Gly71 has no side chain. It sits in an exposed loop of its protein, and where a bulkier residue would cover the backbone, glycine leaves it open to a partner. Around it lie Lys68, Gln70, Asp72 and Cys73, and beside the loop a helical stretch offers Pro75, Leu76, Val78 and Arg79.

The target is protein TonB from Acinetobacter, possibly just one domain of it. The binder is an antibody Fv, with a heavy chain (HC) and a light chain (LC), each numbered sequentially from its first residue. The structures and binding effects described here are all model predictions, and experiments might show something different.

Target sequence: MQKQTAETTQKSTQQNTSVPEEKFDVSNYKPANKAPPKYPEQALDRRLEGDCTIAYTVNAQGRVENPKAQGDCHPLFVRPALQAAKQFQYQPRKVNGQAVAVQNVKNTFQFRLAGAS

Starting antibody, the first parent sequence: VH: EVQLQESGPSLVKPSQTLSLTCSVTGDSDTNNRWSWIRKFPGNKLEYMGYISKSGRRFYHPSLKSRISITRDTSKNQYYLQLNSVTTEDTATYYCARDYLEYWGQGTSVTVSS VL: DIVLTQSPATLSVTPGDSVSLSCRASQSISDYLHWYQQKSHESPRLLIKYADELESGIPSRFSGSGSGTDFTLSINSVETEDFGMYFCQQMSSLPLTFGGGTKLEIK

The two are predicted to dock like this:
Amino acid sequence: MQKQTAETTQKSTQQNTSVPEEKFDVSNYKPANKAPPKYPEQALDRRLEGDCTIAYTVNAQGRVENPKAQGDCHPLFVRPALQAAKQFQYQPRKVNGQAVAVQNVKNTFQFRLAGAS
Amino acid sequence: EVQLQESGPSLVKPSQTLSLTCSVTGDSDTNNRWSWIRKFPGNKLEYMGYISKSGRRFYHPSLKSRISITRDTSKNQYYLQLNSVTTEDTATYYCARDYLEYWGQGTSVTVSS
Amino acid sequence: DIVLTQSPATLSVTPGDSVSLSCRASQSISDYLHWYQQKSHESPRLLIKYADELESGIPSRFSGSGSGTDFTLSINSVETEDFGMYFCQQMSSLPLTFGGGTKLEIK
């Protein structure tokens, strides 16, 4: 049986408050624990691989809100990628001592079968 | 707020090419896929295909020889071209965002001599 | 192509009745099944995602259930604005496919 893996790559685009320091580097804004998404059985059966980018807001409590799949994600990967993104927890961003939401945070999940390349 | 509007001719003759436009307003750069769906008389829905923002395409196999979906990113417009139409292509045509969570109002097309 | 078969084709009810609409898939689609409503002269409206997840803004009288090949849309206490067409749609395989629809009409 082939090993199945799903990986994540995070891309972030910040839309934030009027109190930005010099530069908030959203590429360094990562969840504390990146559990991989579940590889869907139908994709395993058909040996499908692909990327699925999920965009979302990270709220002031460090939780994911309003996750949405970006359009090149194969339908089978959408649900597991959304579910994985919903489980992410971030250290809240603080501006002047107050926790703030970070908009347009992105994570790319990579669904790859070992030995398929 | 994202709005989708289909436009094009309401009447096309058999053997001609049907050309439709999906105009998108209020869009954000997070939307990456635009689909075309049609609804035949009798309420049968058929998924026709998509184009992604990056230009990746999918076409329904039964339409593959006749369909072209293209885009103009500078105008935020997405195009459907269906060649060699017959009366069986008479339908209401919709564009929809990403994974069909949001649909345009539809445009009715009749194929008749 | 994955074929979705909806039944019944037409369901005639009185407002206040509770109803169930069926969608059966030709092969397992796990829970990759969405439900849409389409009223006369309107676009399809997404009601339920992934078999049982209610879309934001949809009244709680709508619910979905099922997995694999058998799916149900339930409407608890039908209201006059609920009459119209209901379609299921699968998101397991391309091409995406739709059921033939159930017309919910006033008795």

In the starting model, the HC covered the Gly71 loop, while the LC reached Arg46, Pro75, Leu76 and Arg79. Each step below was compared with the parent sequence of the moment.

### Step 1: LC positions 28 and 32

The mutations were LC Ser28→Val + LC Tyr32→Pro, both in CDR1. Predicted binding was reduced. Ser28 had only grazed the target's Gln42, but Tyr32 had packed against Leu76 and hydrogen-bonded to its backbone. Proline has neither an aromatic ring nor a hydroxyl, which may explain the drop, although the two changes were not separated. The parent sequence stayed.

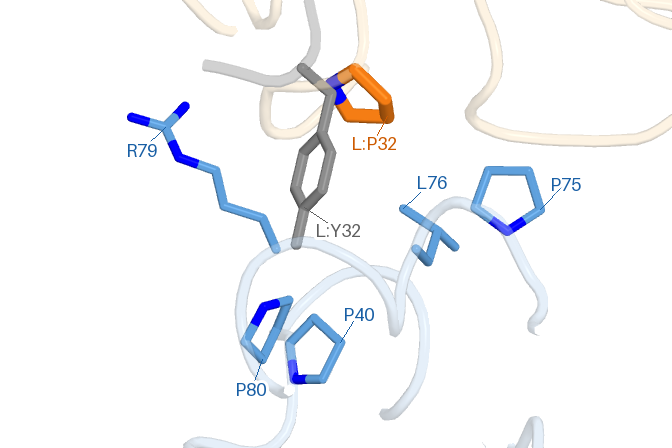
LC Tyr32→Pro near target residues Pro75, Leu76 and Arg79, with the old side chain in gray, the new one in orange and the target in blue. Here and below, any dashes link polar atoms that lie close in one sampled model; some don't hold up in repeat predictions, and the text doesn't count them.

### Step 2: HC position 99

HC Tyr99→Asn, in CDR3, came out less likely to bind, by the model. Tyr99 had lain against Ala69, Gly71, Cys73 and Val78, and its side chain had hydrogen-bonded to the backbone of Gln70 and Cys73. Asparagine is polar but much smaller, so it probably could not fill the same space. The parent sequence was kept.

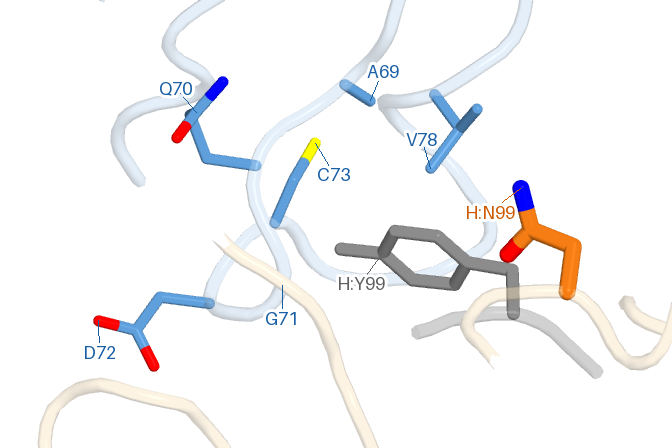
HC Tyr99→Asn near target residues Gln70, Gly71, Cys73 and Val78.

### Step 3: HC position 33 and LC position 32

With HC Arg33→Asn + LC Tyr32→Trp, computed binding went down sharply. Arg33, in CDR1, had packed on Gly71 and hydrogen-bonded to the backbone of Gly71 and Cys73; asparagine is much shorter. Tryptophan kept an aromatic ring at LC 32 but is larger than tyrosine and lacks its hydroxyl. Either change could be to blame, and neither was carried forward.

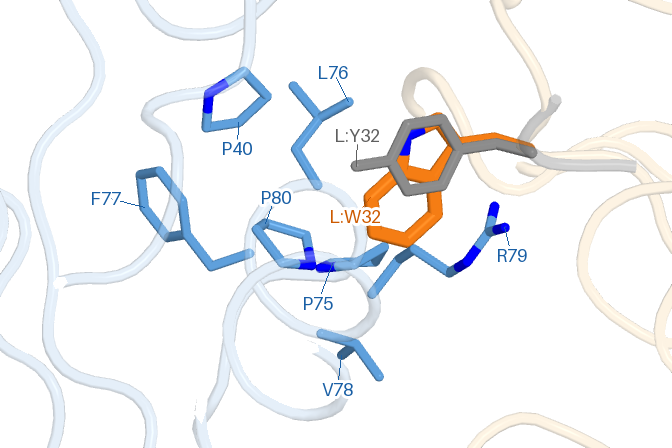
LC Tyr32→Trp, laid onto the earlier design's pose, near target residues Pro75, Leu76 and Arg79.

### Step 4: HC position 98

HC Asp98→Tyr, in CDR3, weakened the modelled interaction. Asp98 had made only slight contact with Gly71, so lost contacts do not account for the result. Swapping a small, charged residue for a bulky, neutral one may have disturbed the crowded loop. The parent sequence did not change.

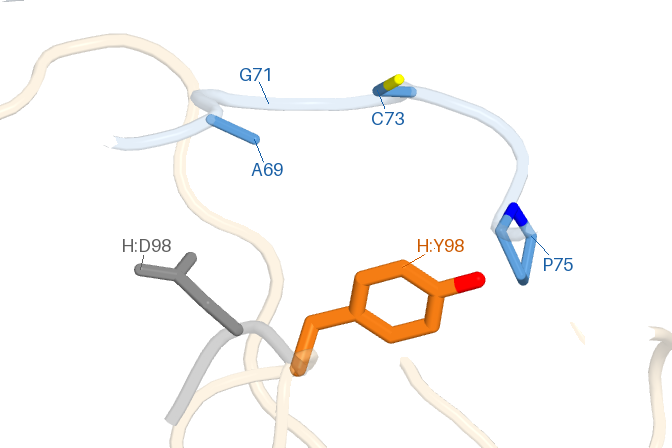
HC Asp98→Tyr near target residues Ala69, Gly71, Cys73 and Pro75.

### Step 5: LC positions 32 and 50

LC Tyr32→Ile + LC Tyr50→Asn left predicted binding greatly reduced. Tyr32 had its contacts with Leu76, and Tyr50, in CDR2, had packed on Arg79. The step removed both aromatic rings, a plausible cause, though the share of each is unknown. Both tyrosines remained in the parent sequence.

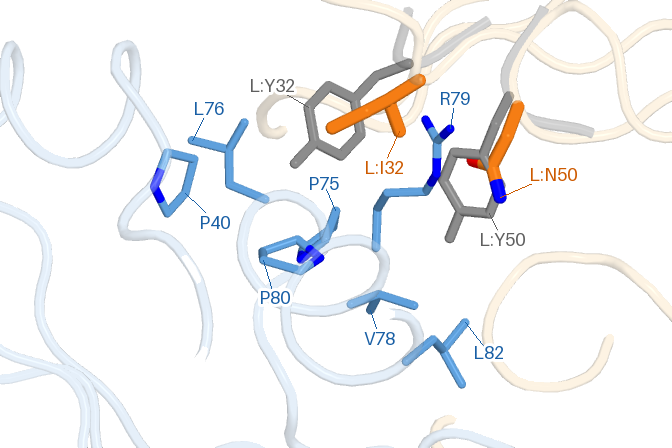
LC Tyr32→Ile and LC Tyr50→Asn, laid onto the earlier design's pose, near target residues Leu76, Val78 and Arg79.

### Step 6: HC positions 33 and 52, LC position 50

This step combined HC Arg33→Pro + HC Ser52→Lys + LC Tyr50→Arg, and the modelled interaction became far weaker. Arg33 had held the Gly71 loop, Ser52 had hydrogen-bonded to Asp72, and Tyr50 had packed on Arg79. One likely problem is the new LC arginine, whose positive charge would face the target's own arginine. The three effects cannot be separated, and none of the mutations was kept.

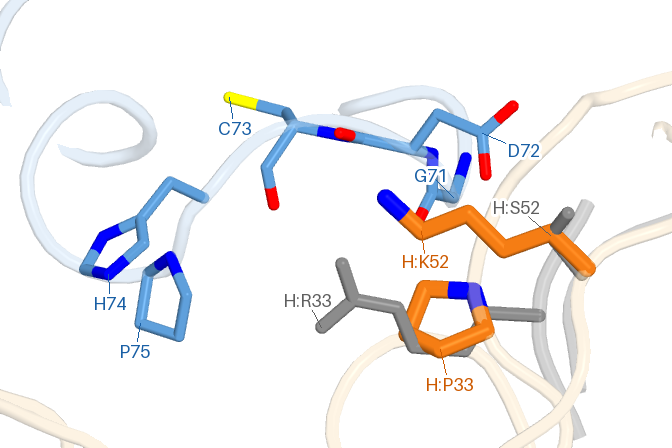
HC Arg33→Pro and HC Ser52→Lys, laid onto the earlier design's pose, near target residues Gly71, Asp72 and Cys73.

### Step 7: HC position 56, LC positions 30 and 50

HC Arg56→Leu + LC Ser30→Gly + LC Tyr50→Ser made the design much less likely to bind, by the model. Arg56 had lightly touched Asp72, Ser30 had lightly touched Gln42, and Tyr50 had packed on Arg79. All three replacements were smaller than the originals, and the loss of the tyrosine ring may have mattered most, but this step cannot prove it. The parent sequence stood.

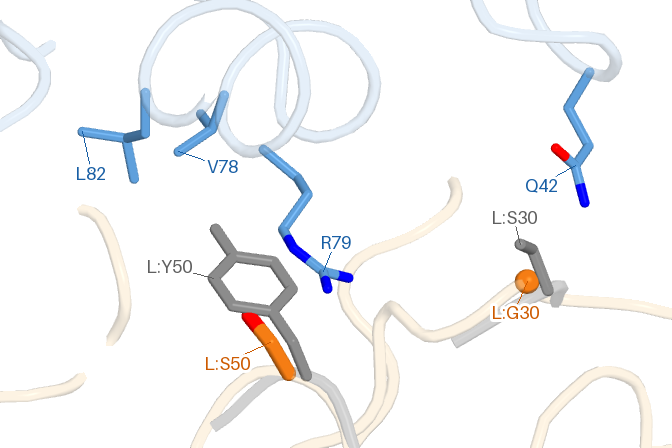
LC Tyr50→Ser and LC Ser30→Gly, laid onto the earlier design's pose, near target residues Gln42 and Arg79.

### Step 8: HC position 54

For HC Ser54→Glu, in CDR2, predicted binding was essentially unchanged. Ser54 had hydrogen-bonded to Asp72. Glutamate held no lasting contact, and neighbouring Ser52 lost its own bond to Asp72. Two negative charges would be expected to repel, yet the overall prediction hardly moved, and the contacts do not say why. With no gain, serine stayed.

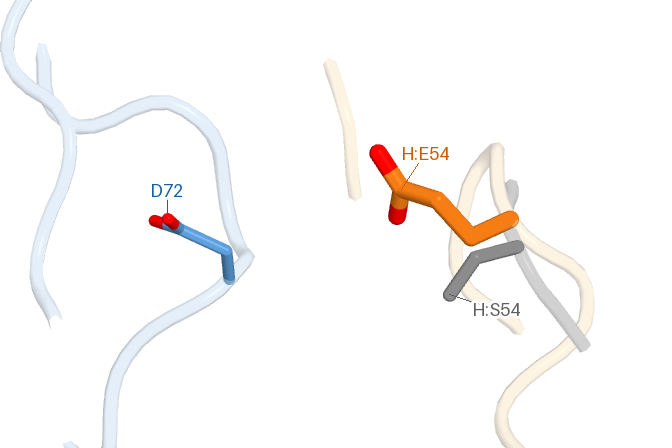
HC Ser54→Glu near target residue Asp72.

### Step 9: LC position 32

LC Tyr32→Leu, tested alone, reduced computed binding. Leucine is greasy enough to sit near Leu76, but it cannot make tyrosine's side-chain hydrogen bond to the backbone there. That missing bond, along with the missing ring, is a reasonable explanation. Tyrosine remained.

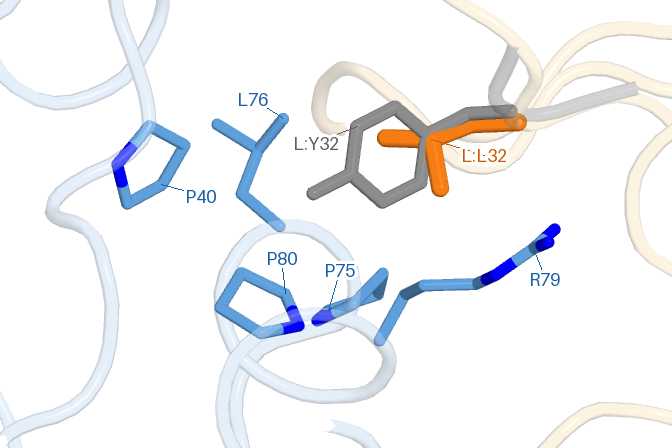
LC Tyr32→Leu near target residues Pro75, Leu76 and Arg79.

### Step 10: HC positions 32 and 53

HC Asn32→Val + HC Lys53→Gly improved predicted binding, and both mutations entered the parent sequence. Asn32 had hydrogen-bonded to Gln70; valine gave that up and only brushed Lys68 and Gly71. Position 53 had no steady contact before or after. Elsewhere, HC Asn31 formed a backbone-to-backbone hydrogen bond with Gly71, and HC Tyr99 reached Pro75. These gains may outweigh the lost bond, but the pair was not split.

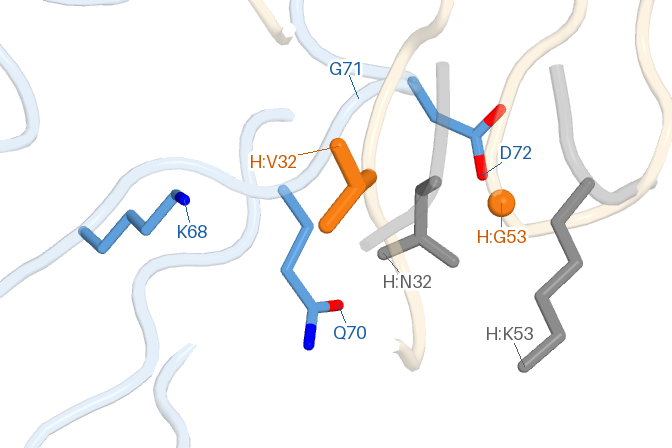
HC Asn32→Val and HC Lys53→Gly near target residues Lys68, Gln70, Gly71 and Asp72.

### Step 11: HC position 99, LC positions 28 and 93

With HC Tyr99→Phe + LC Ser28→Gly + LC Ser93→Pro, the modelled interaction grew much weaker. Phenylalanine keeps the ring of Tyr99 but not the hydroxyl, so it could not hydrogen-bond to the backbone of Gln70 and Cys73. Ser28 had used its backbone to bond Gln42, and Ser93 had lightly touched Arg46. The missing hydroxyl is a fair suspect, not an isolated cause. The parent sequence was retained.

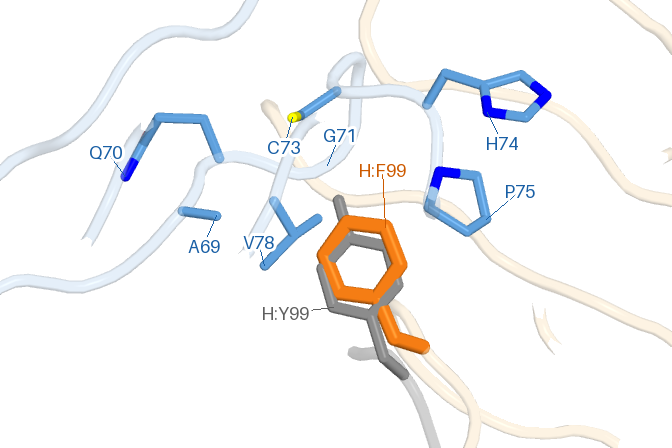
HC Tyr99→Phe near target residues Gln70, Cys73, Pro75 and Val78.

### Step 12: HC positions 52 and 97, LC position 53

HC Ser52→Asp + HC Arg97→Asp + LC Glu53→Tyr sent computed binding down by a wide margin. Ser52 had hydrogen-bonded to Asp72, so an aspartate there would set two negative charges together. Arg97 had sat near like-charged Lys68, where an aspartate might have been expected to help; any such benefit did not rescue the trio. Glu53 had been lightly touching Arg79. All three were dropped.

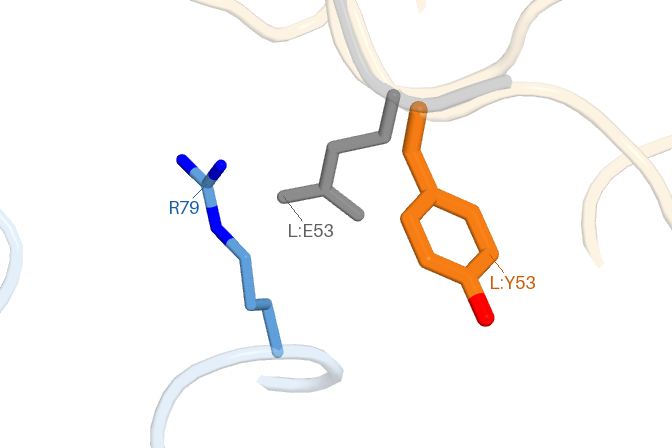
LC Glu53→Tyr, laid onto the earlier design's pose, near target residue Arg79.

### Step 13: HC position 33

HC Arg33→Trp, on its own, greatly improved predicted binding and joined the parent sequence. Arginine's hydrogen bonds to the backbone of Gly71 and Cys73 disappeared, and tryptophan packed on Pro75 instead. Nearby, HC Asn31 gained side-chain bonds to Gln70 and the Gly71 backbone, and HC Gly53 paired backbone to backbone with Gly71. A broad aromatic ring suits a proline surface, which probably contributed.

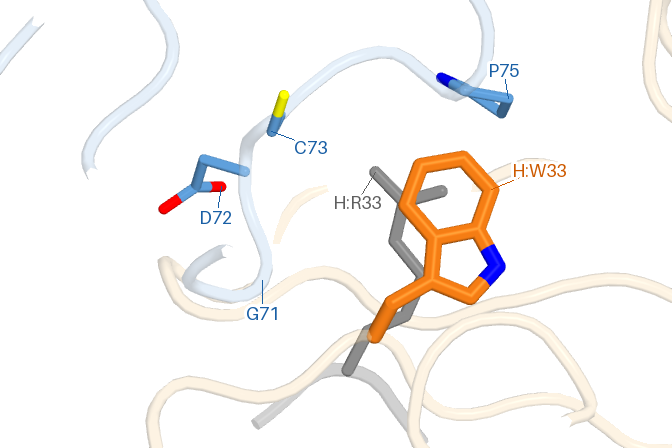
HC Arg33→Trp near target residues Gly71, Asp72, Cys73 and Pro75.

### Step 14: HC position 27, LC positions 30 and 50

HC Asp27→Asn + LC Ser30→Ala + LC Tyr50→Leu cut predicted binding severely. Asp27 had lightly touched Lys68, Ser30 had packed on Gln42, and Tyr50 had packed on Arg79. Leucine is greasy but not aromatic, and its loss of the ring beside Arg79 may have hurt, though the mixture hides each share. The parent sequence was unchanged.

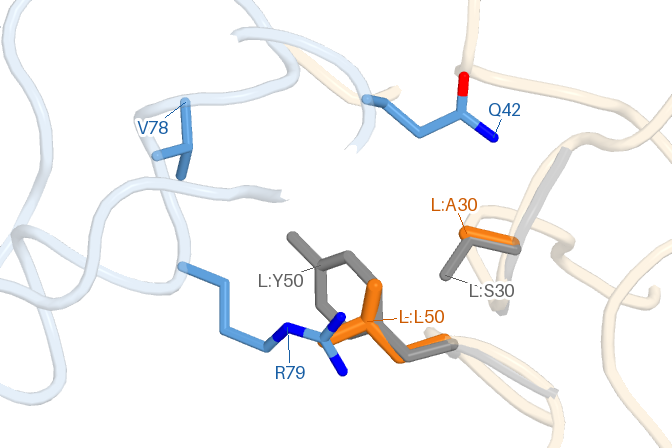
LC Tyr50→Leu and LC Ser30→Ala, laid onto the earlier design's pose, near target residues Gln42, Val78 and Arg79.

### Step 15: HC positions 31, 33 and 54

HC Asn31→Lys + HC Trp33→Val + HC Ser54→Arg made binding far less likely, by the model. Lys31 kept its backbone pairing with Gly71 but lost its side-chain bonds. Val33 no longer packed on Pro75, and Arg54 lay on Gly71 rather than bonding Asp72. HC Tyr99 also lost its bond to Gln70. Valine's small size is one likely weakness among several, and the parent sequence was kept.

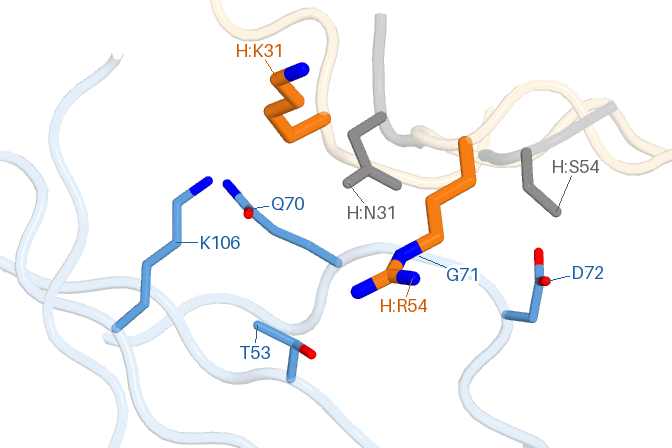
HC Asn31→Lys and HC Ser54→Arg near target residues Gln70, Gly71 and Asp72.

### Step 16: HC positions 31 and 34, LC position 30

HC Asn31→Asp + HC Trp34→Phe + LC Ser30→Gly improved predicted binding, and all three were carried forward. The contacts do not explain it. Asp31 kept its bonds to the Gly71 backbone but lost the one to Gln70 and sat near like-charged Asp72. Position 34 had no steady contact either way, and the LC loosened its hold on Gln42.

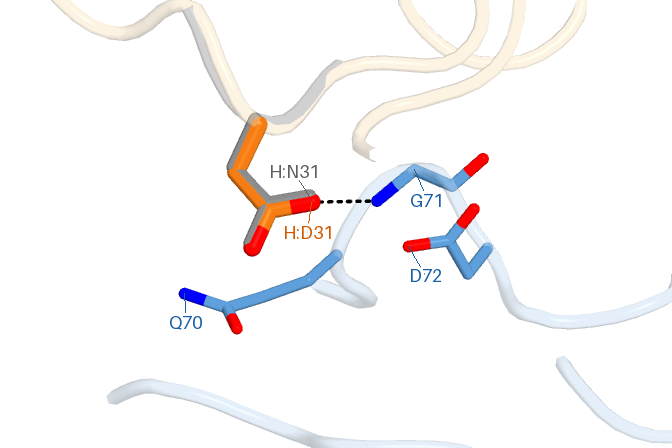
HC Asn31→Asp near target residues Gln70, Gly71 and Asp72.

### The final design

The product of step 16 was the best design overall, with predicted binding far better than the start. It carries HC Asn31→Asp, Asn32→Val, Arg33→Trp, Trp34→Phe and Lys53→Gly, plus LC Ser30→Gly.

Final antibody: VH: EVQLQESGPSLVKPSQTLSLTCSVTGDSDTDVWFSWIRKFPGNKLEYMGYISGSGRRFYHPSLKSRISITRDTSKNQYYLQLNSVTTEDTATYYCARDYLEYWGQGTSVTVSS VL: DIVLTQSPATLSVTPGDSVSLSCRASQSIGDYLHWYQQKSHESPRLLIKYADELESGIPSRFSGSGSGTDFTLSINSVETEDFGMYFCQQMSSLPLTFGGGTKLEIK

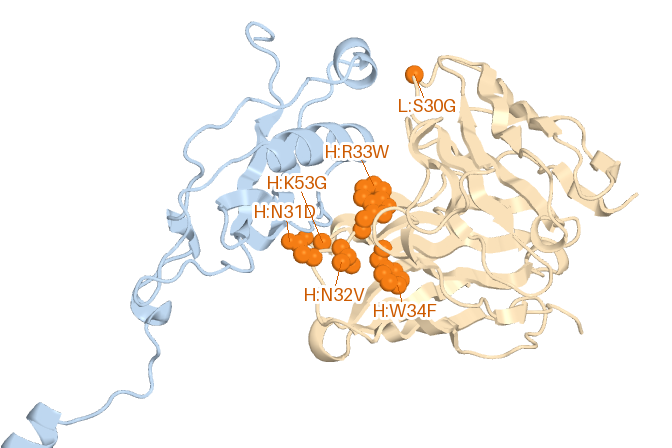
The whole final complex, with the target in pale blue, the binder in pale orange and the side chains that differ from the start as orange spheres.

### What this target wants from a binder

The predictions favor a large aromatic residue at HC 33, facing Pro75. Tryptophan was the clearest single gain, while asparagine, proline and valine appeared only in combinations that lost.

They favor tyrosine at HC 99, where ring and hydroxyl both have work to do: asparagine failed alone, and phenylalanine failed in company. Tyrosine also looks best at LC 32, against Leu76, where proline, tryptophan, isoleucine and leucine all did worse, only leucine being tested alone. At LC 50, beside Arg79, every replacement for tyrosine lost, but always alongside other changes.

Around Gly71, the predictions favor HC loops that let backbone meet backbone, with glycine at HC 53 and a short polar residue at HC 31. Near Asp72, small serines at HC 52 and 54 serve well. Charged replacements at 52 lost only in combinations, and glutamate at 54 was neutral. In the final model, negative residues pair with positive target ones: HC Asp29 and Asp98 with Lys68, and LC Asp31 and Glu53 with Arg79.

The things to avoid are shrinking the key aromatics, adding bulk at HC 98 and, more tentatively, placing positive charge against Arg79.